# Swaps in a nanobody against the LexA repressor

The target was the bacterial LexA repressor.

Target sequence: MAKVSHSAKAFTPKQGQYLAFIDAYTRVHRRPPAEWEMQRHFGVTPPSVHQMVLTLERAGLIRRQPGSPRSIEVLVPPDQLPVLEIPNQSVKTSVSRY

Starting nanobody (both chains numbered sequentially): QVQLVESGGGSVQAGGSLRLSCAASGSTSSISSYGWFRQAPGKEREGVAALLVSDGKAYYANSVKGRFTVSLDNAKNTVYLQMNSLKPEDTALYYCAAGVLPRVVTFYEGFYSYWGQGTQVTVSA

Predicted complex (target, then binder):
Amino acid sequence: MAKVSHSAKAFTPKQGQYLAFIDAYTRVHRRPPAEWEMQRHFGVTPPSVHQMVLTLERAGLIRRQPGSPRSIEVLVPPDQLPVLEIPNQSVKTSVSRY
Amino acid sequence: QVQLVESGGGSVQAGGSLRLSCAASGSTSSISSYGWFRQAPGKEREGVAALLVSDGKAYYANSVKGRFTVSLDNAKNTVYLQMNSLKPEDTALYYCAAGVLPRVVTFYEGFYSYWGQGTQVTVSA
């Protein structure tokens, strides 16, 4: 029965966008983004970004050092990351999940 | 290295249209995405429209959706911004930008390696 998750660690489309951003930012700047850069890119509030970071960490998708900005390390292999797209809002979509 | 040259700016009355062009030259095969940004006096520069070269998919800021269209003539390495139903709030210096990161399209300025000098668009009431 389908109780087994698979293929690496599954993530939602929104989580995938955060992972792709962190990866691209790190490659360009040779250091991870701080949370404020994610706030700016995704157009969301500081608590929303922080909650997403905690969610990604609990899911095993990133590693970080609490209290240390710019410490996020993406644990998903690069070939499993989605295209980084500009965030958009669908009208009344089903759910945005962290 | 890539050079970008914008053109097509000017003055127009509200409700009018303008078409901006951005001609890319140099190592253009390295370009993975194009972006249009704008900066109004006293404001931060903001993304307006962007395009991923590999599939031609276009992205827009909410403030311009339905009025602006970004397109690419890949043979001429020229990206366009068709601006219709212009409003005074669209008055700004418009910049073309090009990025080389594969599979990335964004309004984050830091992912763009090349920038044009900008072309002024002024929309009078």
């Amino acid at each position: 029965m389908a109780k087994v998750s698979h293929s690496a660690k599954a993530f939602t489309p929104k989580q995938g966008q955060y992972l792709a951003f962190i990866d691209a930012y790190t490659r360009v700047h040779r250091r991870p983004p701080a949370e404020w850069e994610m706030q700016r890119h995704f157009g969301v509030t500081p608590p929303s970004v922080h909650q997403m970071v905690l969610t990604l960490e609990r899911a095993g998708l990133i590693r970080r050092q609490p209290g240390s900005p710019r410490s996020i390390e993406v644990l998903v292999p690069p070939d499993q990351l989605p295209v980084l797209e500009i965030p958009n809002q669908s009208v009344k979509t089903s759910v945005s999940r962290y | 290295q890539v050079q970008l040259v914008e053109s097509g700016g000017g003055s127009v009355q509200a409700g009018g249209s303008l078409r901006l062009s951005c001609a890319a030259s140099g190592s253009t095969s390295s370009i993975s995405s194009y972006g249009w940004f704008r900066q109004a006096p006293g404001k931060e520069r903001e993304g307006v429209a962007a395009l991923l070269v590999s599939d031609g998919k276009a992205y827009y800021a909410n403030s311009v959706k339905g009025r602006f269209t970004v397109s690419l003539d890949n043979a001429k390495n020229t990206v366009y911004l068709q601006m219709n139903s212009l409003k005074p709030e669209d008055t700004a210096l418009y910049y073309c930008a090009a990025g080389v990161l594969p599979r990335v399209v964004t309004f984050y300025e830091g992912f763009y390696s090349y920038w044009g000098q900008g072309t002024q668009v002024t929309v009078s009431a």

All structures and effects on binding were computed, not measured.

## Trial 1: asparagine in place of Asp55, leucine in place of Phe111

The nanobody's Asp55, in CDR2, had no steady contact with LexA. Its Phe111, in CDR3, lay against the target's Phe21, Ala24, Tyr25, Val28 and Leu84. Predicted affinity increased, making this variant the parent sequence.

Asn55 also stayed clear, while Leu111 kept Phe21, Ala24 and Val28. The nanobody's Leu101 reached LexA's Ala24, and the Gly110 backbone replaced Tyr108 as hydrogen-bond partner of LexA's His29. The smaller leucine may have let CDR3 settle against this hydrophobic helix face, though neither swap was tested alone.

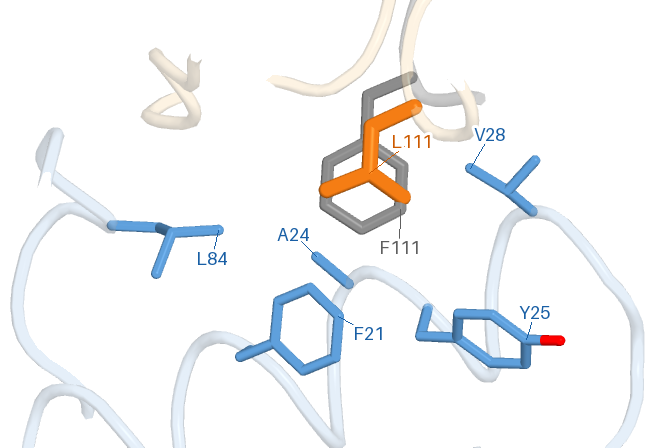
Leucine (orange) in place of Phe111 (gray), with the target's Phe21, Ala24, Tyr25, Val28 and Leu84 in blue. Each close-up shows one of several predicted models, with close polar atoms joined by dashes; some don't hold up in repeat predictions, and the text doesn't count them.

## Trial 2: isoleucine in place of Leu52, tyrosine in place of Phe107

Leu52 in CDR2 grazed the target's Val83, and Phe107 in CDR3 rested on its Ile86. The variant was predicted to bind more tightly, and both swaps were carried forward.

Ile52 made no lasting contact, and Tyr107 kept an aromatic ring on Ile86. The nanobody's Val105 gained contact with Ile86, while its Tyr59 left LexA's Glu85. Closer packing around Ile86 may have helped, but the credit could not be divided.

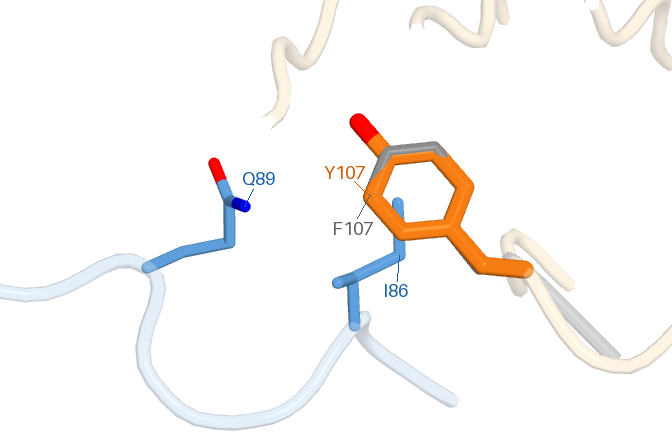
Tyrosine in place of Phe107, near the target's Ile86 and Gln89.

## Trial 3: asparagine in place of Val105, phenylalanine in place of Leu111

Val105 paired backbone to backbone with LexA's Leu84 and touched Glu85 and Ile86. Leu111 now covered the target's Phe21, Ala24, Tyr25 and Val28. Predicted affinity fell sharply.

No reliable pose emerged. Since the starting design had accommodated Phe111, suspicion fell more on asparagine, which is polar and less suited than valine to an extended backbone.

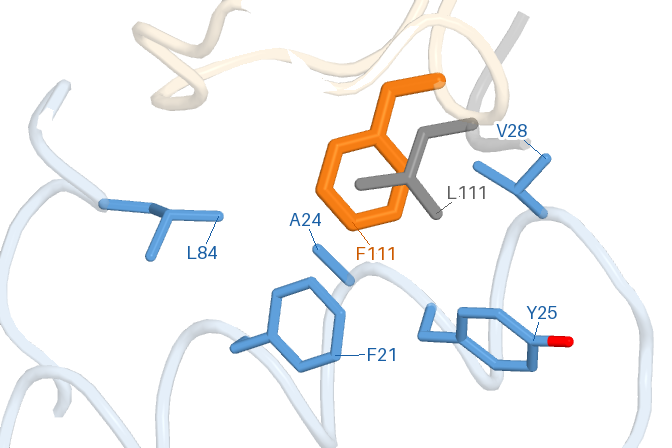
Phenylalanine in place of Leu111, by the target's Phe21, Ala24, Tyr25, Val28 and Leu84.

## Trial 4: serine in place of Leu101, histidine in place of Tyr107

Leu101 sat against the target's Ala24, Arg27 and Val28, and Tyr107 against its Ile86. This pair was predicted to bind much more weakly.

The nanobody could not be placed with confidence. Both replacements were smaller and more polar, so either could have cost hydrophobic packing.

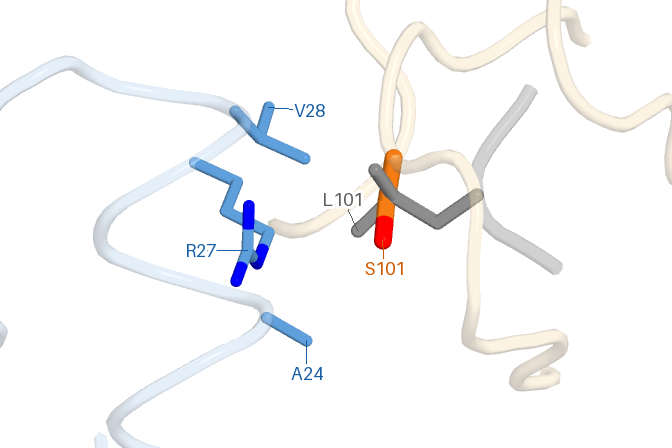
Serine in place of Leu101, near the target's Ala24, Arg27 and Val28.

## Trial 5: phenylalanine in place of Leu101, threonine in place of Val105

Leu101 met the LexA helix around Val28, while Val105 ran alongside the target's Leu84 to Ile86. A large decrease in predicted affinity followed.

The pose was uncertain. Phenylalanine may have been too bulky for the helix face, or threonine, although shaped like valine, may have put a hydroxyl where a methyl was preferred.

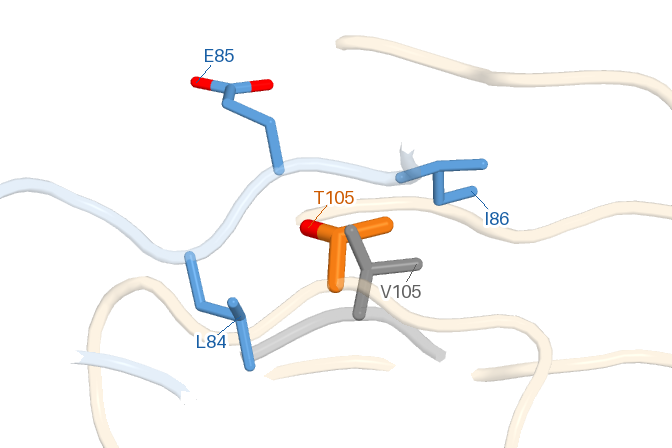
Threonine in place of Val105, beside the target's Leu84, Glu85 and Ile86.

## Trial 6: glycine in place of Ala50, isoleucine in place of Pro102

Ala50 in CDR2 only brushed LexA's Ile86, as Pro102 in CDR3 did its Arg27. Predicted affinity dropped steeply, leaving no dependable pose.

Such light contacts hardly explained the loss. Adding glycine and removing proline both free the backbone, which may have loosened the binding loops.

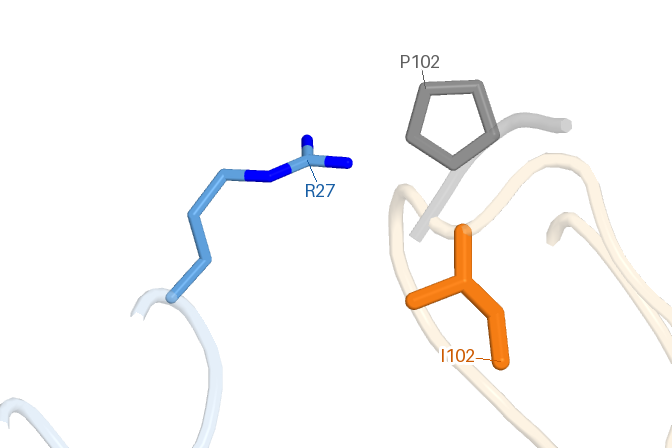
Isoleucine in place of Pro102, laid onto the earlier pose near the target's Arg27.

## Trial 7: glycine in place of Ala50, tryptophan in place of Tyr107

Both old residues faced the target's Ile86, Ala50 marginally and Tyr107 closely. The variant was predicted to bind far more weakly.

Gly50 still skimmed Ile86, and Trp107 leaned on it while hydrogen-bonding to the backbone of LexA's Pro87, but the pose shifted. The larger ring or the missing methyl may have disturbed the fit by more than the new bond repaid.

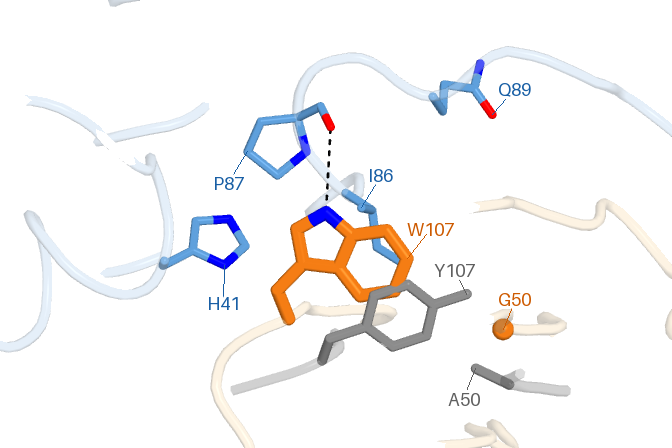
Tryptophan in place of Tyr107 and glycine in place of Ala50, with the target's His41, Ile86, Pro87 and Gln89.

## Trial 8: isoleucine in place of Thr106, arginine in place of Tyr107

Thr106 hydrogen-bonded to LexA's His41, and Tyr107 covered its Ile86. Predicted affinity decreased greatly.

No convincing complex was found. Isoleucine lacks threonine's hydroxyl, and arginine brought a charge to a hydrophobic contact, so either could have been responsible.

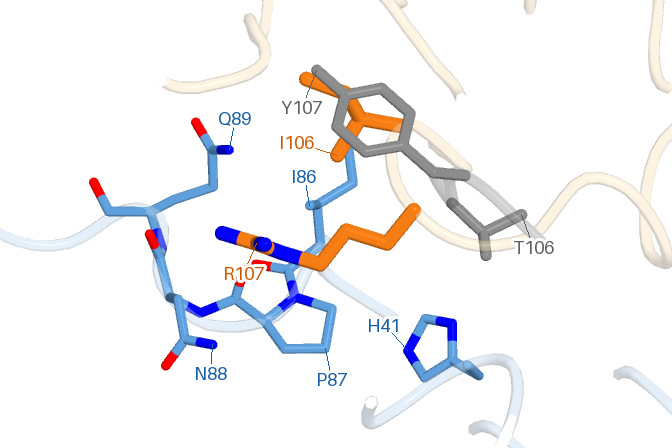
Arginine in place of Tyr107 and isoleucine in place of Thr106, laid onto the earlier pose near the target's His41 and Ile86 to Gln89.

## Trial 9: proline in place of Arg103

Arg103, in CDR3, hydrogen-bonded to the backbone of LexA's Leu81, lay on Val83 and paired its own backbone with that of Leu84. With this single swap, the nanobody was predicted to bind much more weakly.

Its position on LexA became uncertain. Proline has neither a backbone NH nor arginine's long, hydrogen-bonding side chain, so it probably broke the strand-like pairing.

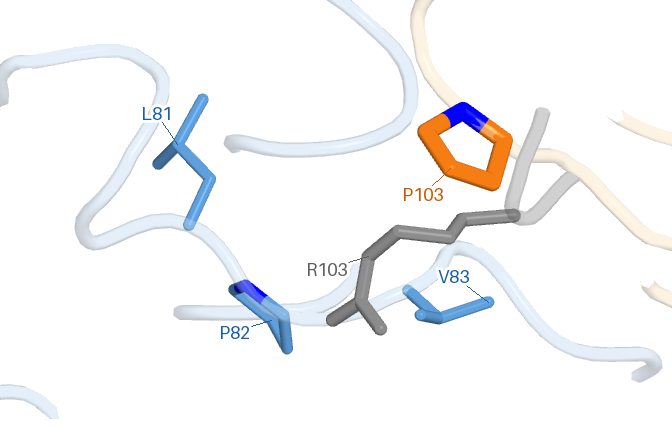
Proline in place of Arg103, by the target's Leu81, Pro82 and Val83.

## Trial 10: phenylalanine in place of Arg103, aspartate in place of Tyr108

Arg103 held the target's Leu81 to Leu84 stretch, while Tyr108 in CDR3 nestled among LexA's Phe21, Tyr25, Glu37, Arg40 and His41. The decrease in predicted affinity was large.

In a shifted pose, Phe103 only grazed Val83 and Leu84. Asp108 formed a salt bridge with Arg40 and both touched and hydrogen-bonded to His41. The nanobody's Thr106 lost His41, and its Leu111 lost Val28. The new polar contacts apparently could not replace the lost packing and backbone bonds.

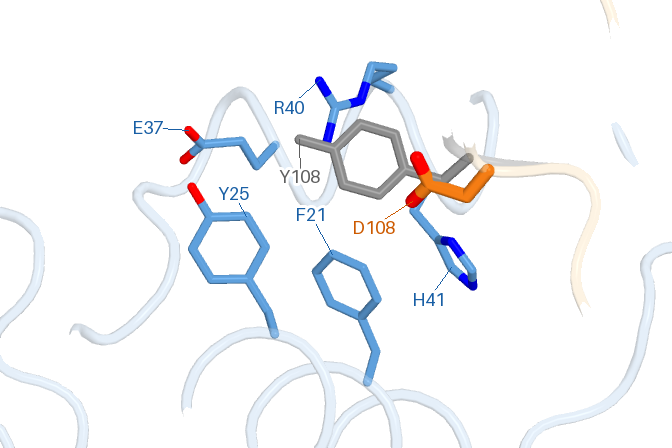
Aspartate in place of Tyr108, among the target's Phe21, Tyr25, Glu37, Arg40 and His41.

## Trial 11: lysine in place of both Leu101 and Leu111

These leucines shared the target's Ala24 and Val28. The double swap was predicted to bind far more weakly, with no trustworthy pose.

Burying charges on a hydrophobic patch, next to LexA's positive Arg27, was probably costly.

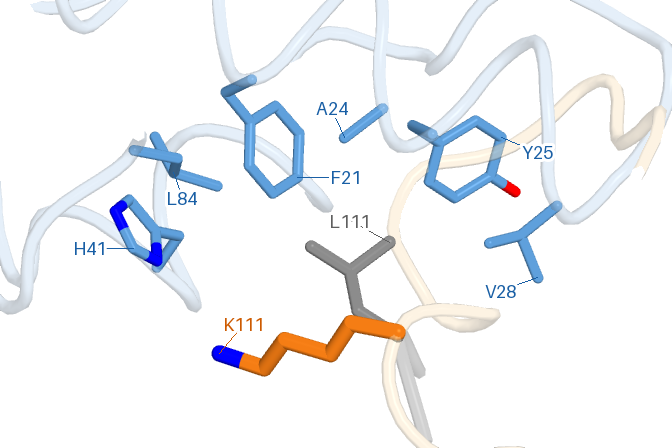
Lysine in place of Leu111, laid onto the earlier pose by the target's Phe21, Ala24, Tyr25, Val28, His41 and Leu84.

## Trial 12: proline in place of Leu101, phenylalanine in place of Leu111

Both leucines packed against the LexA helix spanning Phe21 to Val28. Predicted affinity plunged.

The model gave no clear placement. Because Phe111 had been tolerated at the start, proline was the likelier cause, shortening the side chain and constraining the backbone just before Pro102.

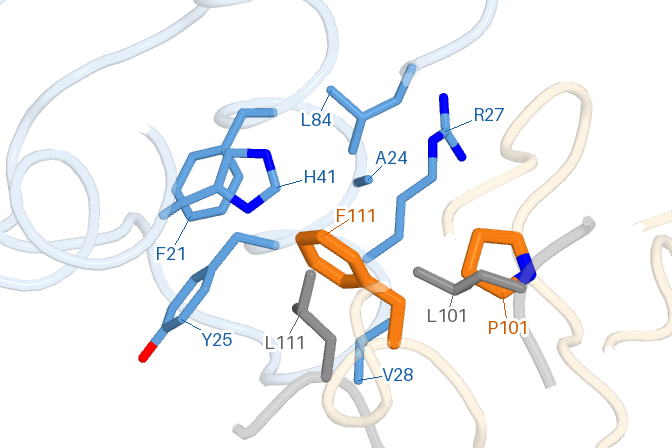
Phenylalanine in place of Leu111 and proline in place of Leu101, near the target's Phe21, Ala24, Tyr25, Arg27 and Val28.

## Trial 13: isoleucine in place of Gly99

Gly99, near the start of CDR3, made no steady contact with LexA. Predicted affinity increased, and this variant became the parent sequence.

Ile99 made none either, so contacts did not explain the gain. A branched residue may have steadied the loop.

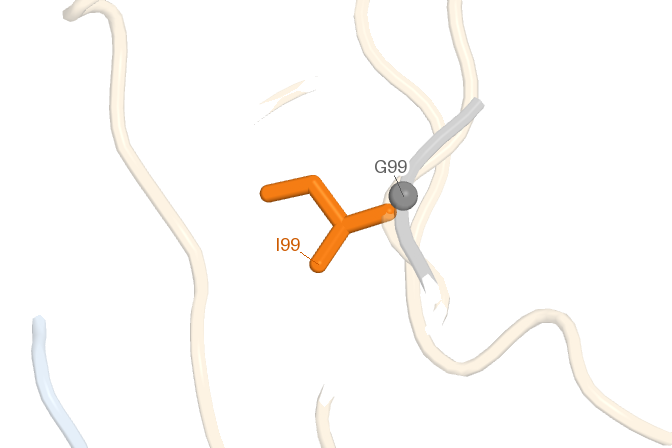
Isoleucine in place of Gly99, with no target residue close enough to draw.

## Trial 14: alanine in place of Tyr108

Tyr108 filled the space between LexA's Phe21, Tyr25, Glu37, Arg40 and His41. The alanine variant was predicted to bind much more weakly.

No pose was well supported. A lone methyl could not span those residues, which suggested that the tyrosine was an anchor.

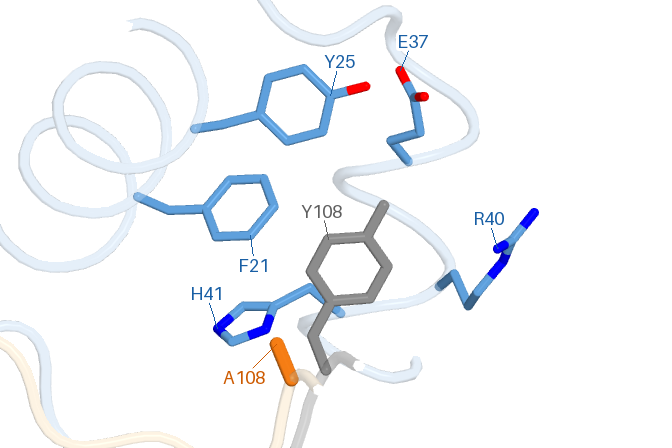
Alanine in place of Tyr108, with the target's Phe21, Tyr25, Glu37, Arg40 and His41.

## Trial 15: tryptophan in place of Tyr107

Tyr107 rested on the target's Ile86. Predicted affinity decreased.

Trp107 kept that contact but gained no other, so the cause was unclear; the larger ring may have fitted less well. The steeper loss in trial 7 hinted that Gly50 had added harm, although the parent sequences differed.

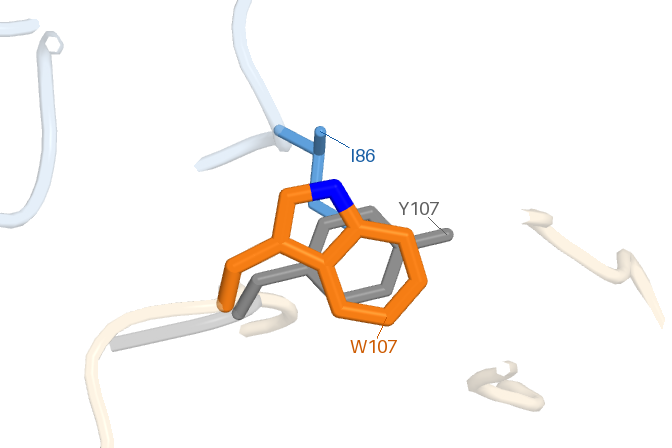
Tryptophan in place of Tyr107, against the target's Ile86.

## Trial 16: asparagine in place of Tyr108

Tyr108 reached from LexA's Phe21 and Tyr25 across to Glu37, Arg40 and His41. This variant was predicted to bind more weakly.

Asn108 retained only His41, through packing and a hydrogen bond, while the nanobody's Thr106 lost its own bond to that histidine. This foothold may explain why asparagine cost less than alanine, though it could not replace the ring.

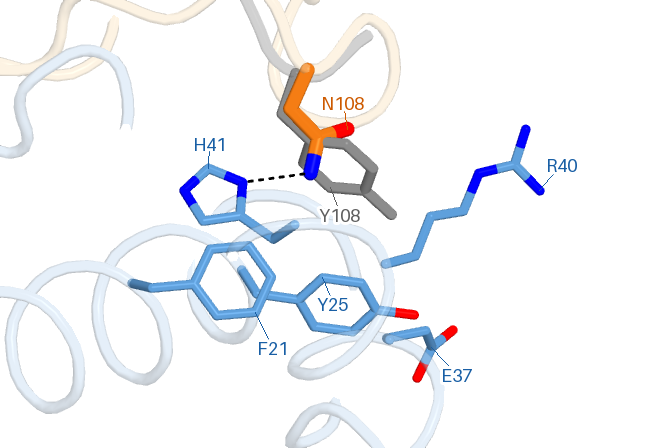
Asparagine in place of Tyr108, with the target's Phe21, Tyr25, Glu37, Arg40 and His41.

## What the predictions favored against LexA

The best design came from trial 13 and carried Ile52, Asn55, Ile99, Tyr107 and Leu111. It was predicted, with a confidently modelled interface, to bind far more tightly than the starting nanobody.

Final sequence: QVQLVESGGGSVQAGGSLRLSCAASGSTSSISSYGWFRQAPGKEREGVAALIVSNGKAYYANSVKGRFTVSLDNAKNTVYLQMNSLKPEDTALYYCAAIVLPRVVTYYEGLYSYWGQGTQVTVSA

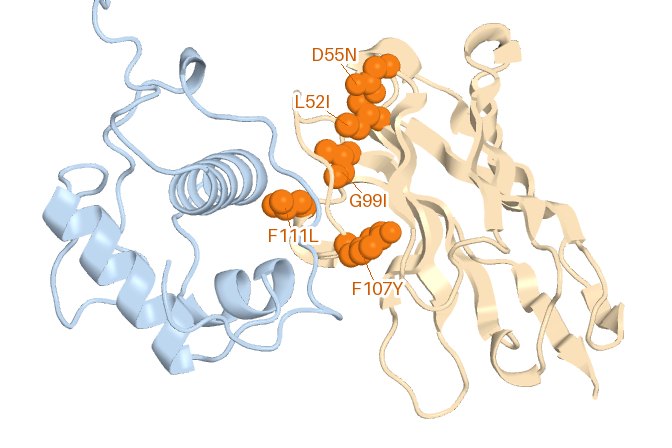
The final complex, with LexA pale blue, the nanobody pale orange and side chains that differ from the start as orange spheres.

CDR3 carried most of the interface. Along LexA's Leu81 to Ile86, the predictions favored backbone pairing through Arg103 and Val105, with hydrophobic cover from Val104, Tyr107 and CDR2's Tyr59. On the target's Phe21 to Val28 helix, they favored medium-sized aliphatic side chains, Leu101 and Leu111. Between the helices they favored the ring of Tyr108, with Thr106 and the Gly110 backbone hydrogen-bonding to LexA's His41 and His29. Isoleucine at nanobody position 99 helped without steady target contact.

Single swaps argued against proline at nanobody position 103, small residues at 108 and tryptophan at 107. Paired swaps, less conclusively, argued against polar or charged residues at 101, 105, 107 and 111, phenylalanine or proline at 101, and replacing Ala50, Pro102 or Thr106.